User: An arginine on a target loop meets both the framework and CDR3 of this nanobody. The target is a thioesterase superfamily protein from Bradyrhizobium.

Target sequence: MHQHQSSESYPLISDEKLRYADTDRLGHINNTVFAMLFETGYVELLYGDRAPKIDEQSLFRPTQLTIEFLGETAWPGAVKIGTRVREIRDSSVDLEQAMFQEHRCVATAKCTATLFNVATGQPCSLPPIVQHYLEQSLGST

Starting nanobody: QVQLVETGGGLVQPGGSLRLSCTASGFIFKLLPMTWYRQAPGKQRELVAVILPDPSKTNYTDSVRGRFTISRDNTKNMVYLQMNSLKPEDTAVYYCNVGLRKSWGQGTQVTVSS

Here is the predicted structure of the unmutated complex.
């Protein structure tokens, strides 16, 4: 239930410095910015330095994103975004993410990223090297 | 803060054995996959073995399969690599890692030579 209470439970941690430009009049980060912050996490997972290079004919795209807002975030400061794999499917991967400010979970996300063939626009199977890599990001719930 | 300390390396003759240990902190050890990597001089760091939070679930790169065994002790926050039938091509610095975290230890040198 409370598996999102600590960034220490996530195999991948991304750090993001908050920007004043993203705040509302009360000094809190606008809710719409949270999707952009979570995006940095899954981009690091799928396309970061540790990720295998995928065929130019293939591209990950998010096909589902759900965000739960749990608390306010404030500028100045930074957030940590934890990303873990919940399930690896034939053409897609289900991700769970959590955002922390000063050890407090302020938002969570669930995302599905699907691999598509660029030329056909159709989902295609995850290469074995990608599946093996994603196993390094599996977490227990 | 993730801290990883690798030990157990050394100089060994071909056919010999070594057991590497990794002490880990700064994360919830029992919830995360653990991995051994190695890096030979002039080469990229390569995956050697992975063990999931369920210790019965392991995988190995082909060149070590059957010779190396990864294991973990979730009560002591330790991961091990038993290396048998060592070959000169196993010579490398060995690193443990957790998930895809960016922190690395200093590694432990394994040298296999006659």
């Amino acid at each position: 239930m409370h598996q999102h209470q600590s960034s220490e439970s996530y195999p991948l941690i991304s750090d993001e410095k908050l920007r004043y430009a993203d705040t509302d009049r009360l000094g809190h980060i606008n809710n719409t910015v949270f999707a952009m912050l979570f995006e940095t996490g899954y981009v690091e997972l799928l396309y970061g330095d540790r990720a295998p290079k995928i065929d130019e004919q293939s591209l990950f795209r998010p096909t589902q994103l759900t965000i739960e807002f749990l608390g306010e975030t404030a500028w100045p400061g930074a957030v940590k975004i934890g990303t873990r794999v919940r399930e690896i499917r034939d053409s897609s991967v289900d991700l769970e993410q959590a955002m922390f400010q000063e050890h407090r979970c302020v938002a969570t996300a669930k995302c599905t990223a699907t691999l598509f063939n660029v030329a056909t626009g159709q989902p295609c199977s995850l290469p074995p090297i990608v599946q093996h890599y994603l196993e390094q990001s599996l977490g227990s719930t | 803060q993730v801290q990883l300390v690798e030990t157990g390396g050394g100089l060994v003759q071909p056919g010999g054995s070594l057991r590497l240990s990794c002490t880990a902190s700064g994360f919830i050890f029992k919830l995360l996959p653990m991995t051994w990597y190695r890096q030979a001089p002039g080469k990229q760091r390569e995956l050697v073995a992975v063990i999931l939070p369920d210790p019965s679930k392991t995988n190995y790169t082909d060149s070590v399969r059957g010779r190396f065994t990864i294991s973990r002790d979730n009560t002591k926050n330790m991961v091990y690599l038993q290396m048998n039938s060592l070959k000169p091509e196993d010579t490398a610095v060995y690193y443990c890692n957790v998930g895809l975290r960016k922190s690395w230890g200093q590694g432990t040198q394994v040298t296999v030579s006659s």

Advisor: That is the target's Arg50, numbering each chain sequentially rather than by an antibody scheme. All structures and binding outcomes here are computational estimates, and none has been measured.

User: What do the binder substitutions G99P and R101S do in CDR3?

Advisor: Predicted affinity decreases sharply, and no reliable pose emerges. Gly99 only grazes the target, but Arg101 hydrogen-bonds to the backbone of target Glu8, Tyr10 and Pro11. Serine lacks its reach and proline may distort the loop, so either could be responsible.

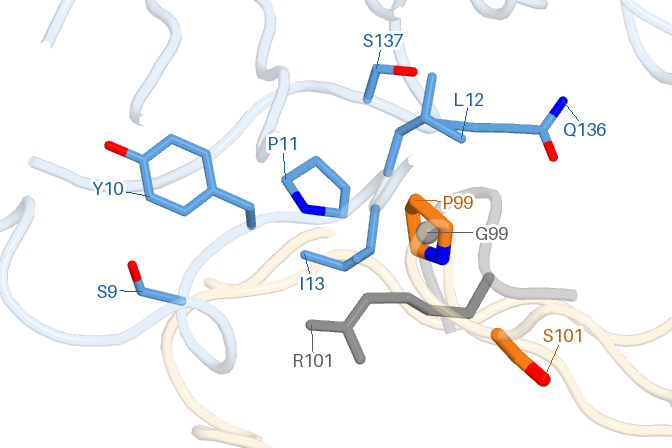
G99P and R101S overlaid on the earlier pose near target Pro11 and Gln136, with old side chains gray, new ones orange and target residues blue. The close-ups each come from a single predicted structure, whose polar contacts are dashed; the description keeps to bonds found in a majority of the models.

User: And V98P with L100Y, also in CDR3?

Advisor: Predicted binding is greatly reduced, leaving the pose uncertain. Val98 hardly reaches the target, whereas Leu100 nestles among target Leu12, Arg50, Tyr133 and Gln136. Tyrosine may crowd that space, or proline may bend the backbone.

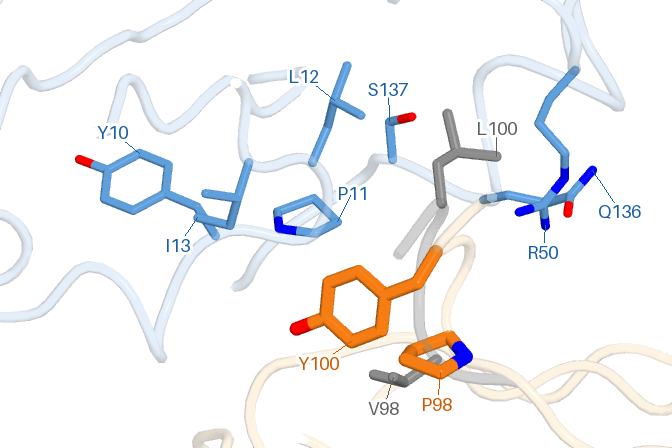
V98P and L100Y overlaid on the earlier pose near target Pro11 and Arg50.

User: What about I28T in CDR1?

Advisor: Predicted binding is essentially unchanged, so the start remains the running best. Threonine keeps the backbone hydrogen bond to target Glu8 and the packing against Ser9, suggesting that isoleucine's extra contact with Glu8 matters little.

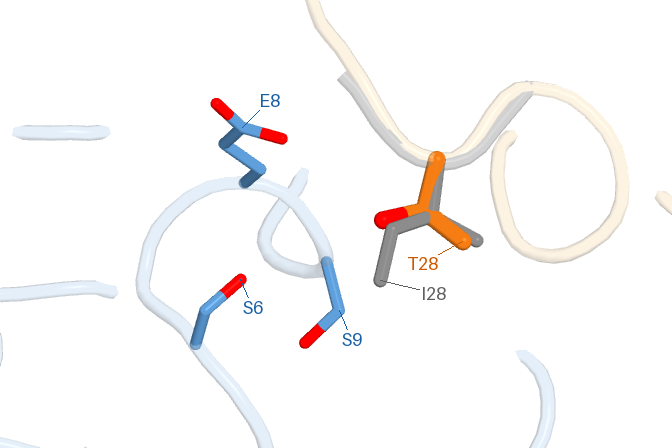
I28T beside target Glu8 and Ser9.

User: How do L31R in CDR1 and L52Y in CDR2 fare?

Advisor: Predicted affinity decreases steeply, with no dependable pose. Leu31 makes a backbone hydrogen bond with target Ser140, and Leu52 rests against target Leu138. One or both larger replacements may fit poorly along this loop.

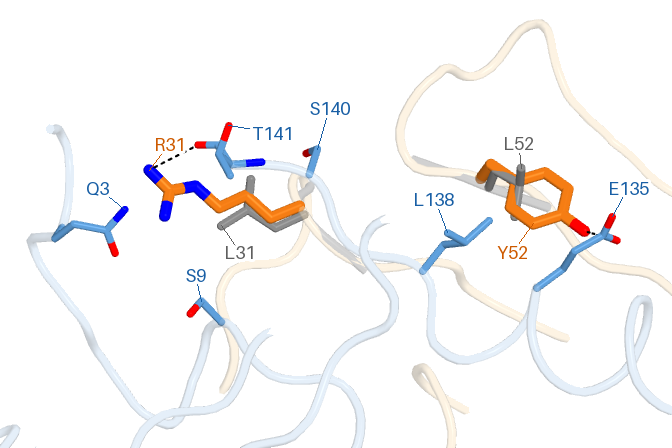
L31R and L52Y near target Leu138 and Ser140.

User: And L31D with L52R?

Advisor: Predicted binding is improved, making this the running best. Asp31 loses the backbone bond to target Ser140, while Arg52 still lies against target Leu138. Binder Val50 and Asn59 gain packing with target Glu135. Arginine's charge may suit that nearby glutamate, but neither substitution is tested alone.

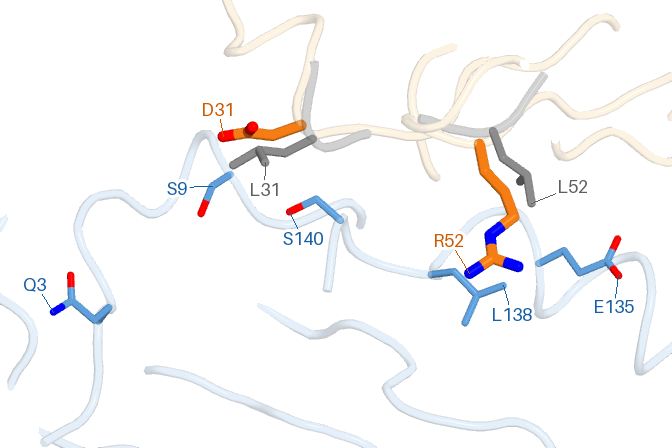
L31D and L52R near target Glu135, Leu138 and Ser140.

User: What follows from P33F in CDR1 with G99Y?

Advisor: A large decrease in predicted affinity, without a trustworthy pose. Pro33 sits against target Gln136 and Leu138, and Gly99 also lies near Gln136. There may be too little room for aromatic rings.

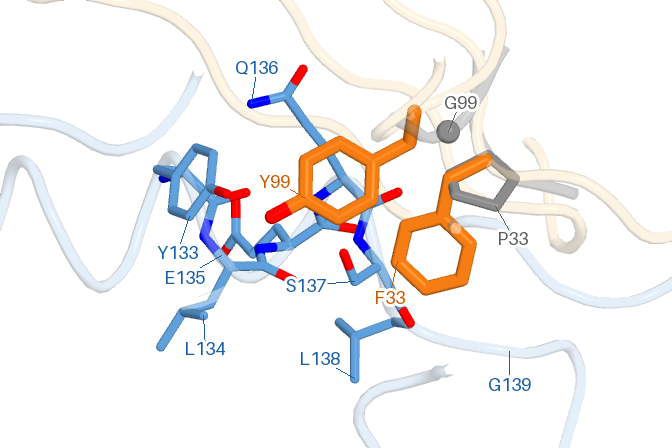
P33F and G99Y overlaid on the earlier pose near target Gln136 and Leu138.

User: What does L32F do alone in CDR1?

Advisor: Predicted binding is reduced. Like leucine, phenylalanine contacts target Ser9, Tyr10 and Pro11, and binder Arg101 even gains a salt bridge to target Glu8. The contacts do not explain the decline.

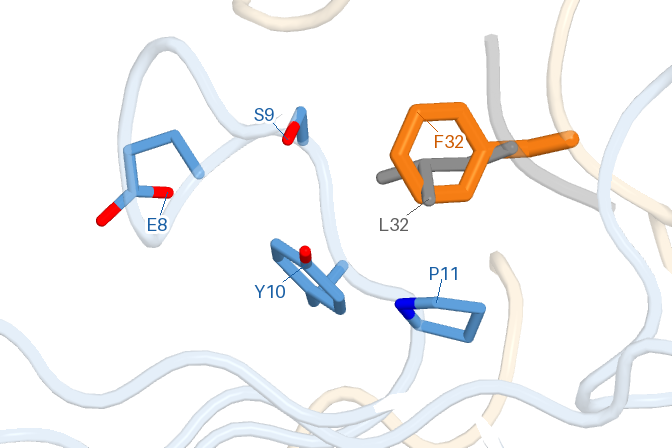
L32F beside target Ser9, Tyr10 and Pro11.

User: And N59G in CDR2 with L100M?

Advisor: Predicted affinity decreases greatly, and the binder cannot be placed reliably. Glycine removes a side chain that touches target His132 and hydrogen-bonds to Glu135. Flexible methionine may also fill leucine's niche less well.

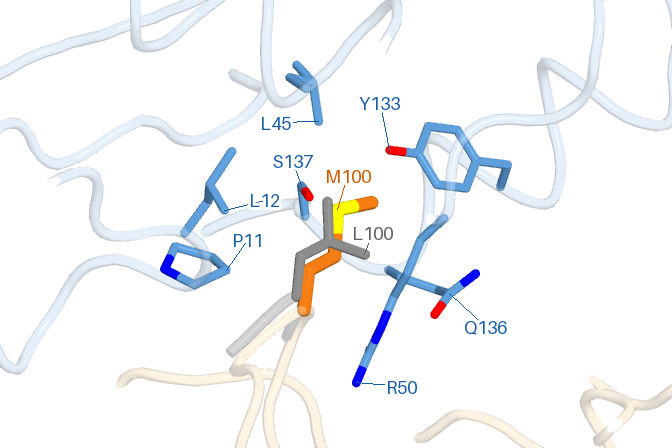
L100M among target Leu12, Arg50 and Tyr133.

User: How about P53S in CDR2 with R101Y?

Advisor: Predicted binding is much reduced, with the pose unresolved. Pro53 leans on target Ser140, and Arg101 donates hydrogen bonds to the target backbone that tyrosine probably cannot match. This step cannot separate the effects.

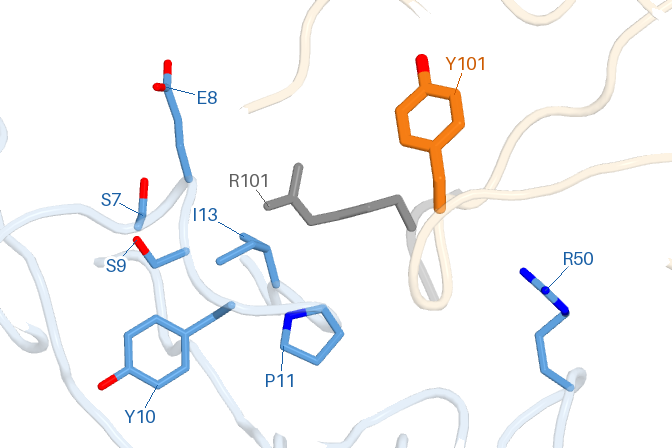
R101Y near target Glu8, Tyr10 and Pro11.

User: Suppose L32F comes with P33A?

Advisor: Predicted affinity increases, and both join the running best. Phe32 keeps leucine's partners, while Ala33 retains target Gln136 but releases Leu138. Binder Lys102 gains a hydrogen bond to the backbone of target Ile13, and Arg101 again bridges to target Glu8. Since L32F alone does worse, P33A makes the difference here, perhaps by relaxing the loop around the ring.

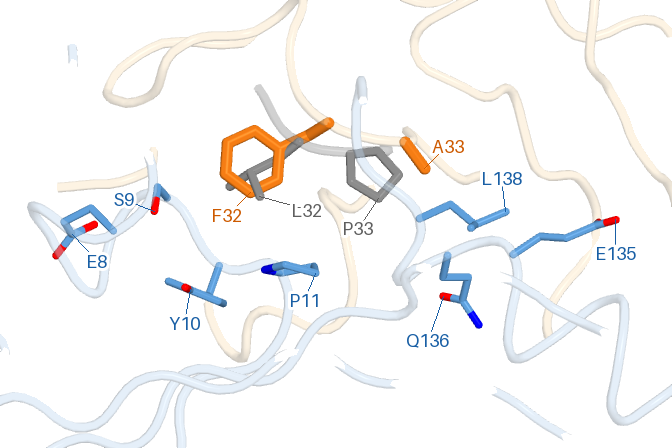
L32F and P33A near target Tyr10, Pro11 and Gln136.

User: What of D31H with V50N in CDR2?

Advisor: Predicted binding is strongly reduced, and no pose is convincing. In the running best, Asp31 has a backbone bond to target Ser140, and Val50 contacts target His132, Glu135 and Gln136. Either substitution could upset that fit.

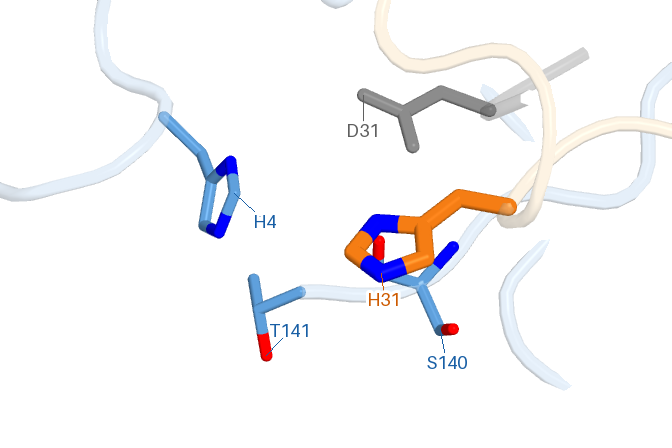
D31H near target Ser140 and Thr141.

User: And V50T alone?

Advisor: Predicted affinity increases, so threonine is carried forward. It gives up valine's packing with target His132 and Glu135, hydrogen-bonds to His132 and stays against Gln136. Binder Thr35 also gains a hydrogen bond to that glutamine. A hydroxyl on a valine-sized side chain seems to suit this polar helix face.

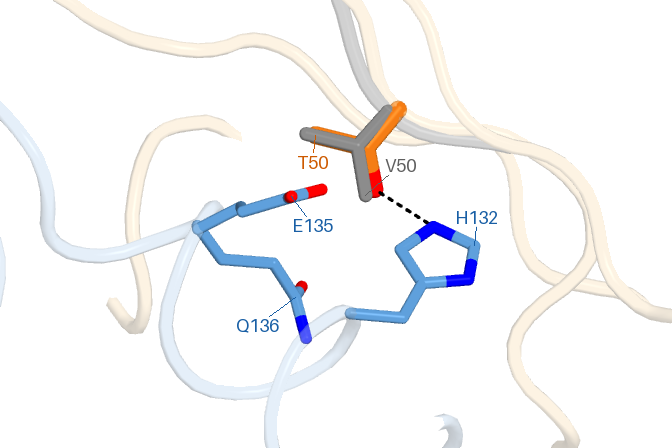
V50T beside target His132, Glu135 and Gln136.

User: What happens with F32V and L100W?

Advisor: Predicted affinity decreases markedly, with no credible pose. Valine offers less surface to target Ser9, Tyr10 and Pro11, while tryptophan may overfill the space beside target Tyr133.

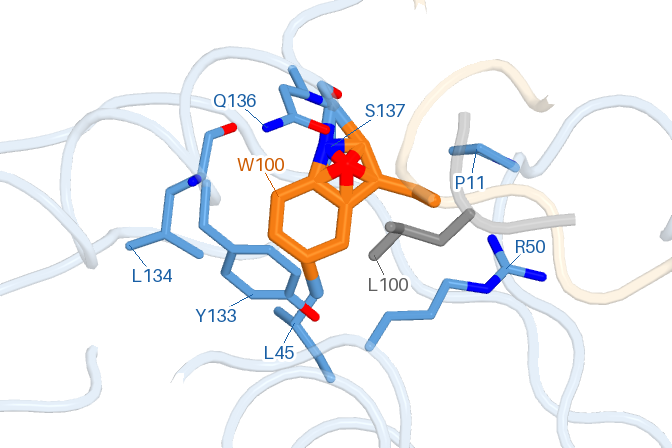
L100W near target Pro11, Tyr133 and Gln136.

User: What does R101Y do by itself?

Advisor: Predicted binding is greatly reduced. Tyrosine touches target Pro11 and keeps the backbone's bond to Arg50, but loses the hydrogen bonds to Glu8, Tyr10 and Pro11, the Glu8 salt bridge and the Ile13 packing. Binder Ala33 and Thr35 also lose contacts with target Gln136, suggesting that arginine helps position the wider interface.

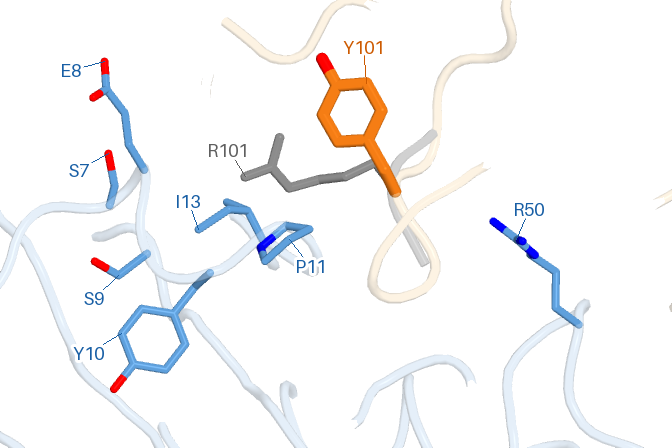
R101Y beside target Glu8, Pro11 and Ile13.

User: How does D31E with T50V compare?

Advisor: Predicted affinity decreases. Glu31 merely brushes target Gly139 and Ser140, losing the backbone bond. Valine restores its earlier packing, but the hydrogen bonds from binder Thr50 to target His132 and binder Thr35 to target Gln136 disappear. Undoing V50T may be explanation enough.

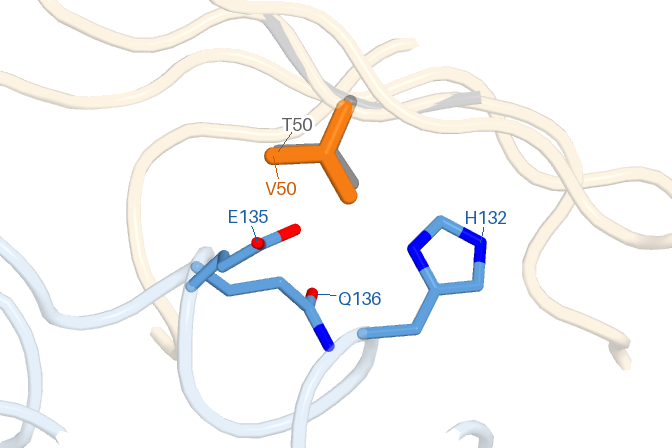
T50V beside target His132, Glu135 and Gln136.

User: And F32N with S56D in CDR2?

Advisor: Predicted binding is sharply reduced. Asn32 only skims the target stretch from Ser9 to Pro11 that phenylalanine covers. Binder position 56 makes no lasting contact before or after, so lost packing is the likelier cause, though the added charge could contribute.

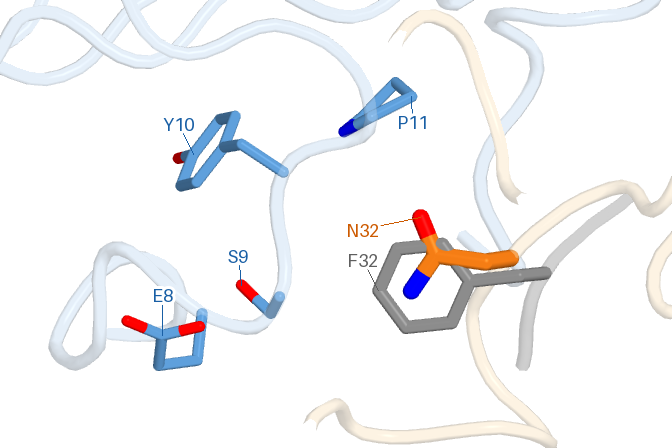
F32N beside target Ser9, Tyr10 and Pro11.

User: What about restoring starting residues with D31L and T50V?

Advisor: The decrease in predicted affinity is large, and the pose becomes unreliable. Valine cannot make threonine's hydrogen bond to target His132. The drop exceeds that with D31E and T50V, hinting that binder position 31 prefers an acidic residue, although its backbone bond to target Ser140 does not explain why.

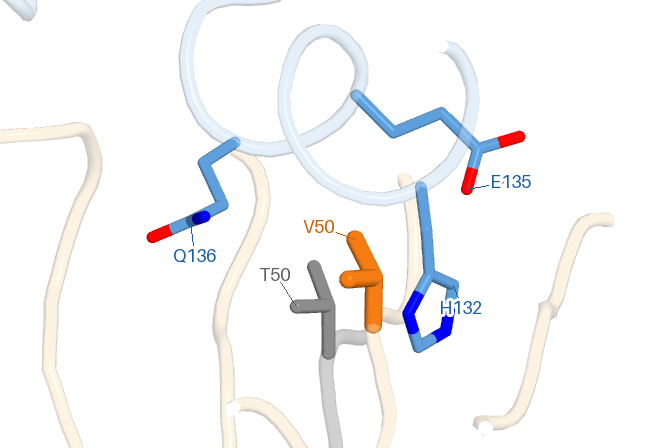
T50V near target His132 and Gln136.

User: And D31T with N97Y in CDR3?

Advisor: Predicted binding is severely reduced, with no settled pose. Asn97 hydrogen-bonds to target Arg50, where tyrosine may be too bulky, and threonine removes the charge near target Ser140. Either could matter.

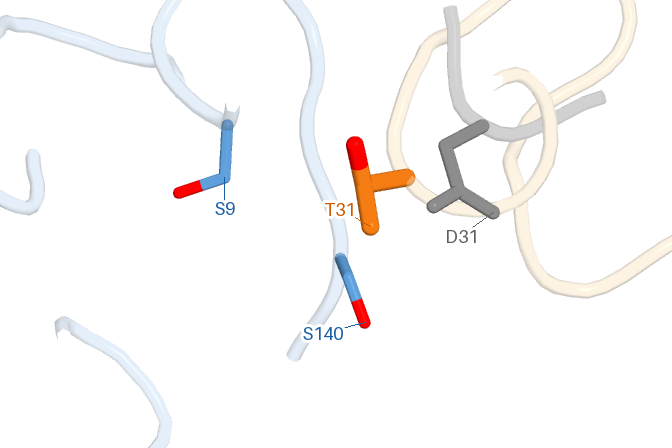
D31T near target Ser9 and Ser140.

User: Which design is best overall?

Advisor: The one carrying L31D, L32F, P33A, V50T and L52R. Its predicted binding is greatly improved over the start, and its interface is modelled with confidence.

Final nanobody: QVQLVETGGGLVQPGGSLRLSCTASGFIFKDFAMTWYRQAPGKQRELVATIRPDPSKTNYTDSVRGRFTISRDNTKNMVYLQMNSLKPEDTAVYYCNVGLRKSWGQGTQVTVSS

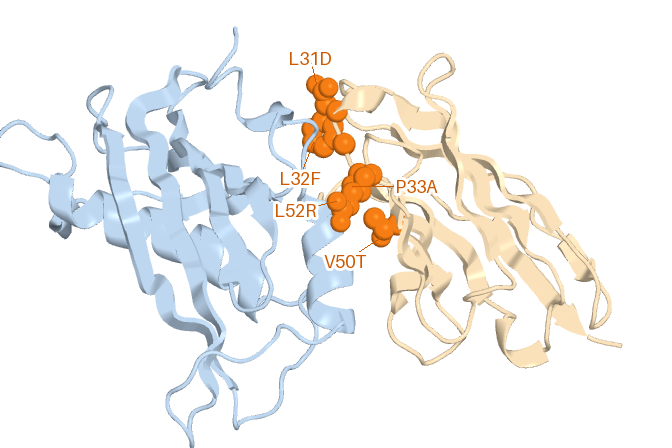
The final complex, with the target pale blue, the binder pale orange and side chains that differ from the start as orange spheres.

User: What does this target want from a binder?

Advisor: The predictions favor a CDR3 that pairs its backbone with target Pro11, with leucine at 100 for packing and arginine at 101 for hydrogen bonds and a salt bridge to target Glu8. Binder Tyr37, Asn97 and Trp104 surround target Arg50, while binder Lys102 pairs with target Glu44.

Along the target helix bearing His132, Glu135 and Gln136, they favor a small hydroxyl side chain at binder position 50. Binder Arg52 forms a salt bridge with target Glu135 in the final model, though its benefit is seen only together with Asp31. In CDR1, they favor that aspartate and a hydrophobic residue at 32, with phenylalanine paying off only alongside a small alanine at 33.

They disfavor tyrosine at binder position 101. On the weaker evidence of paired substitutions, they also disfavor proline at 98 or 99, aromatic rings at 33, 52, 97, 99 or 100, and a small or polar residue at 32.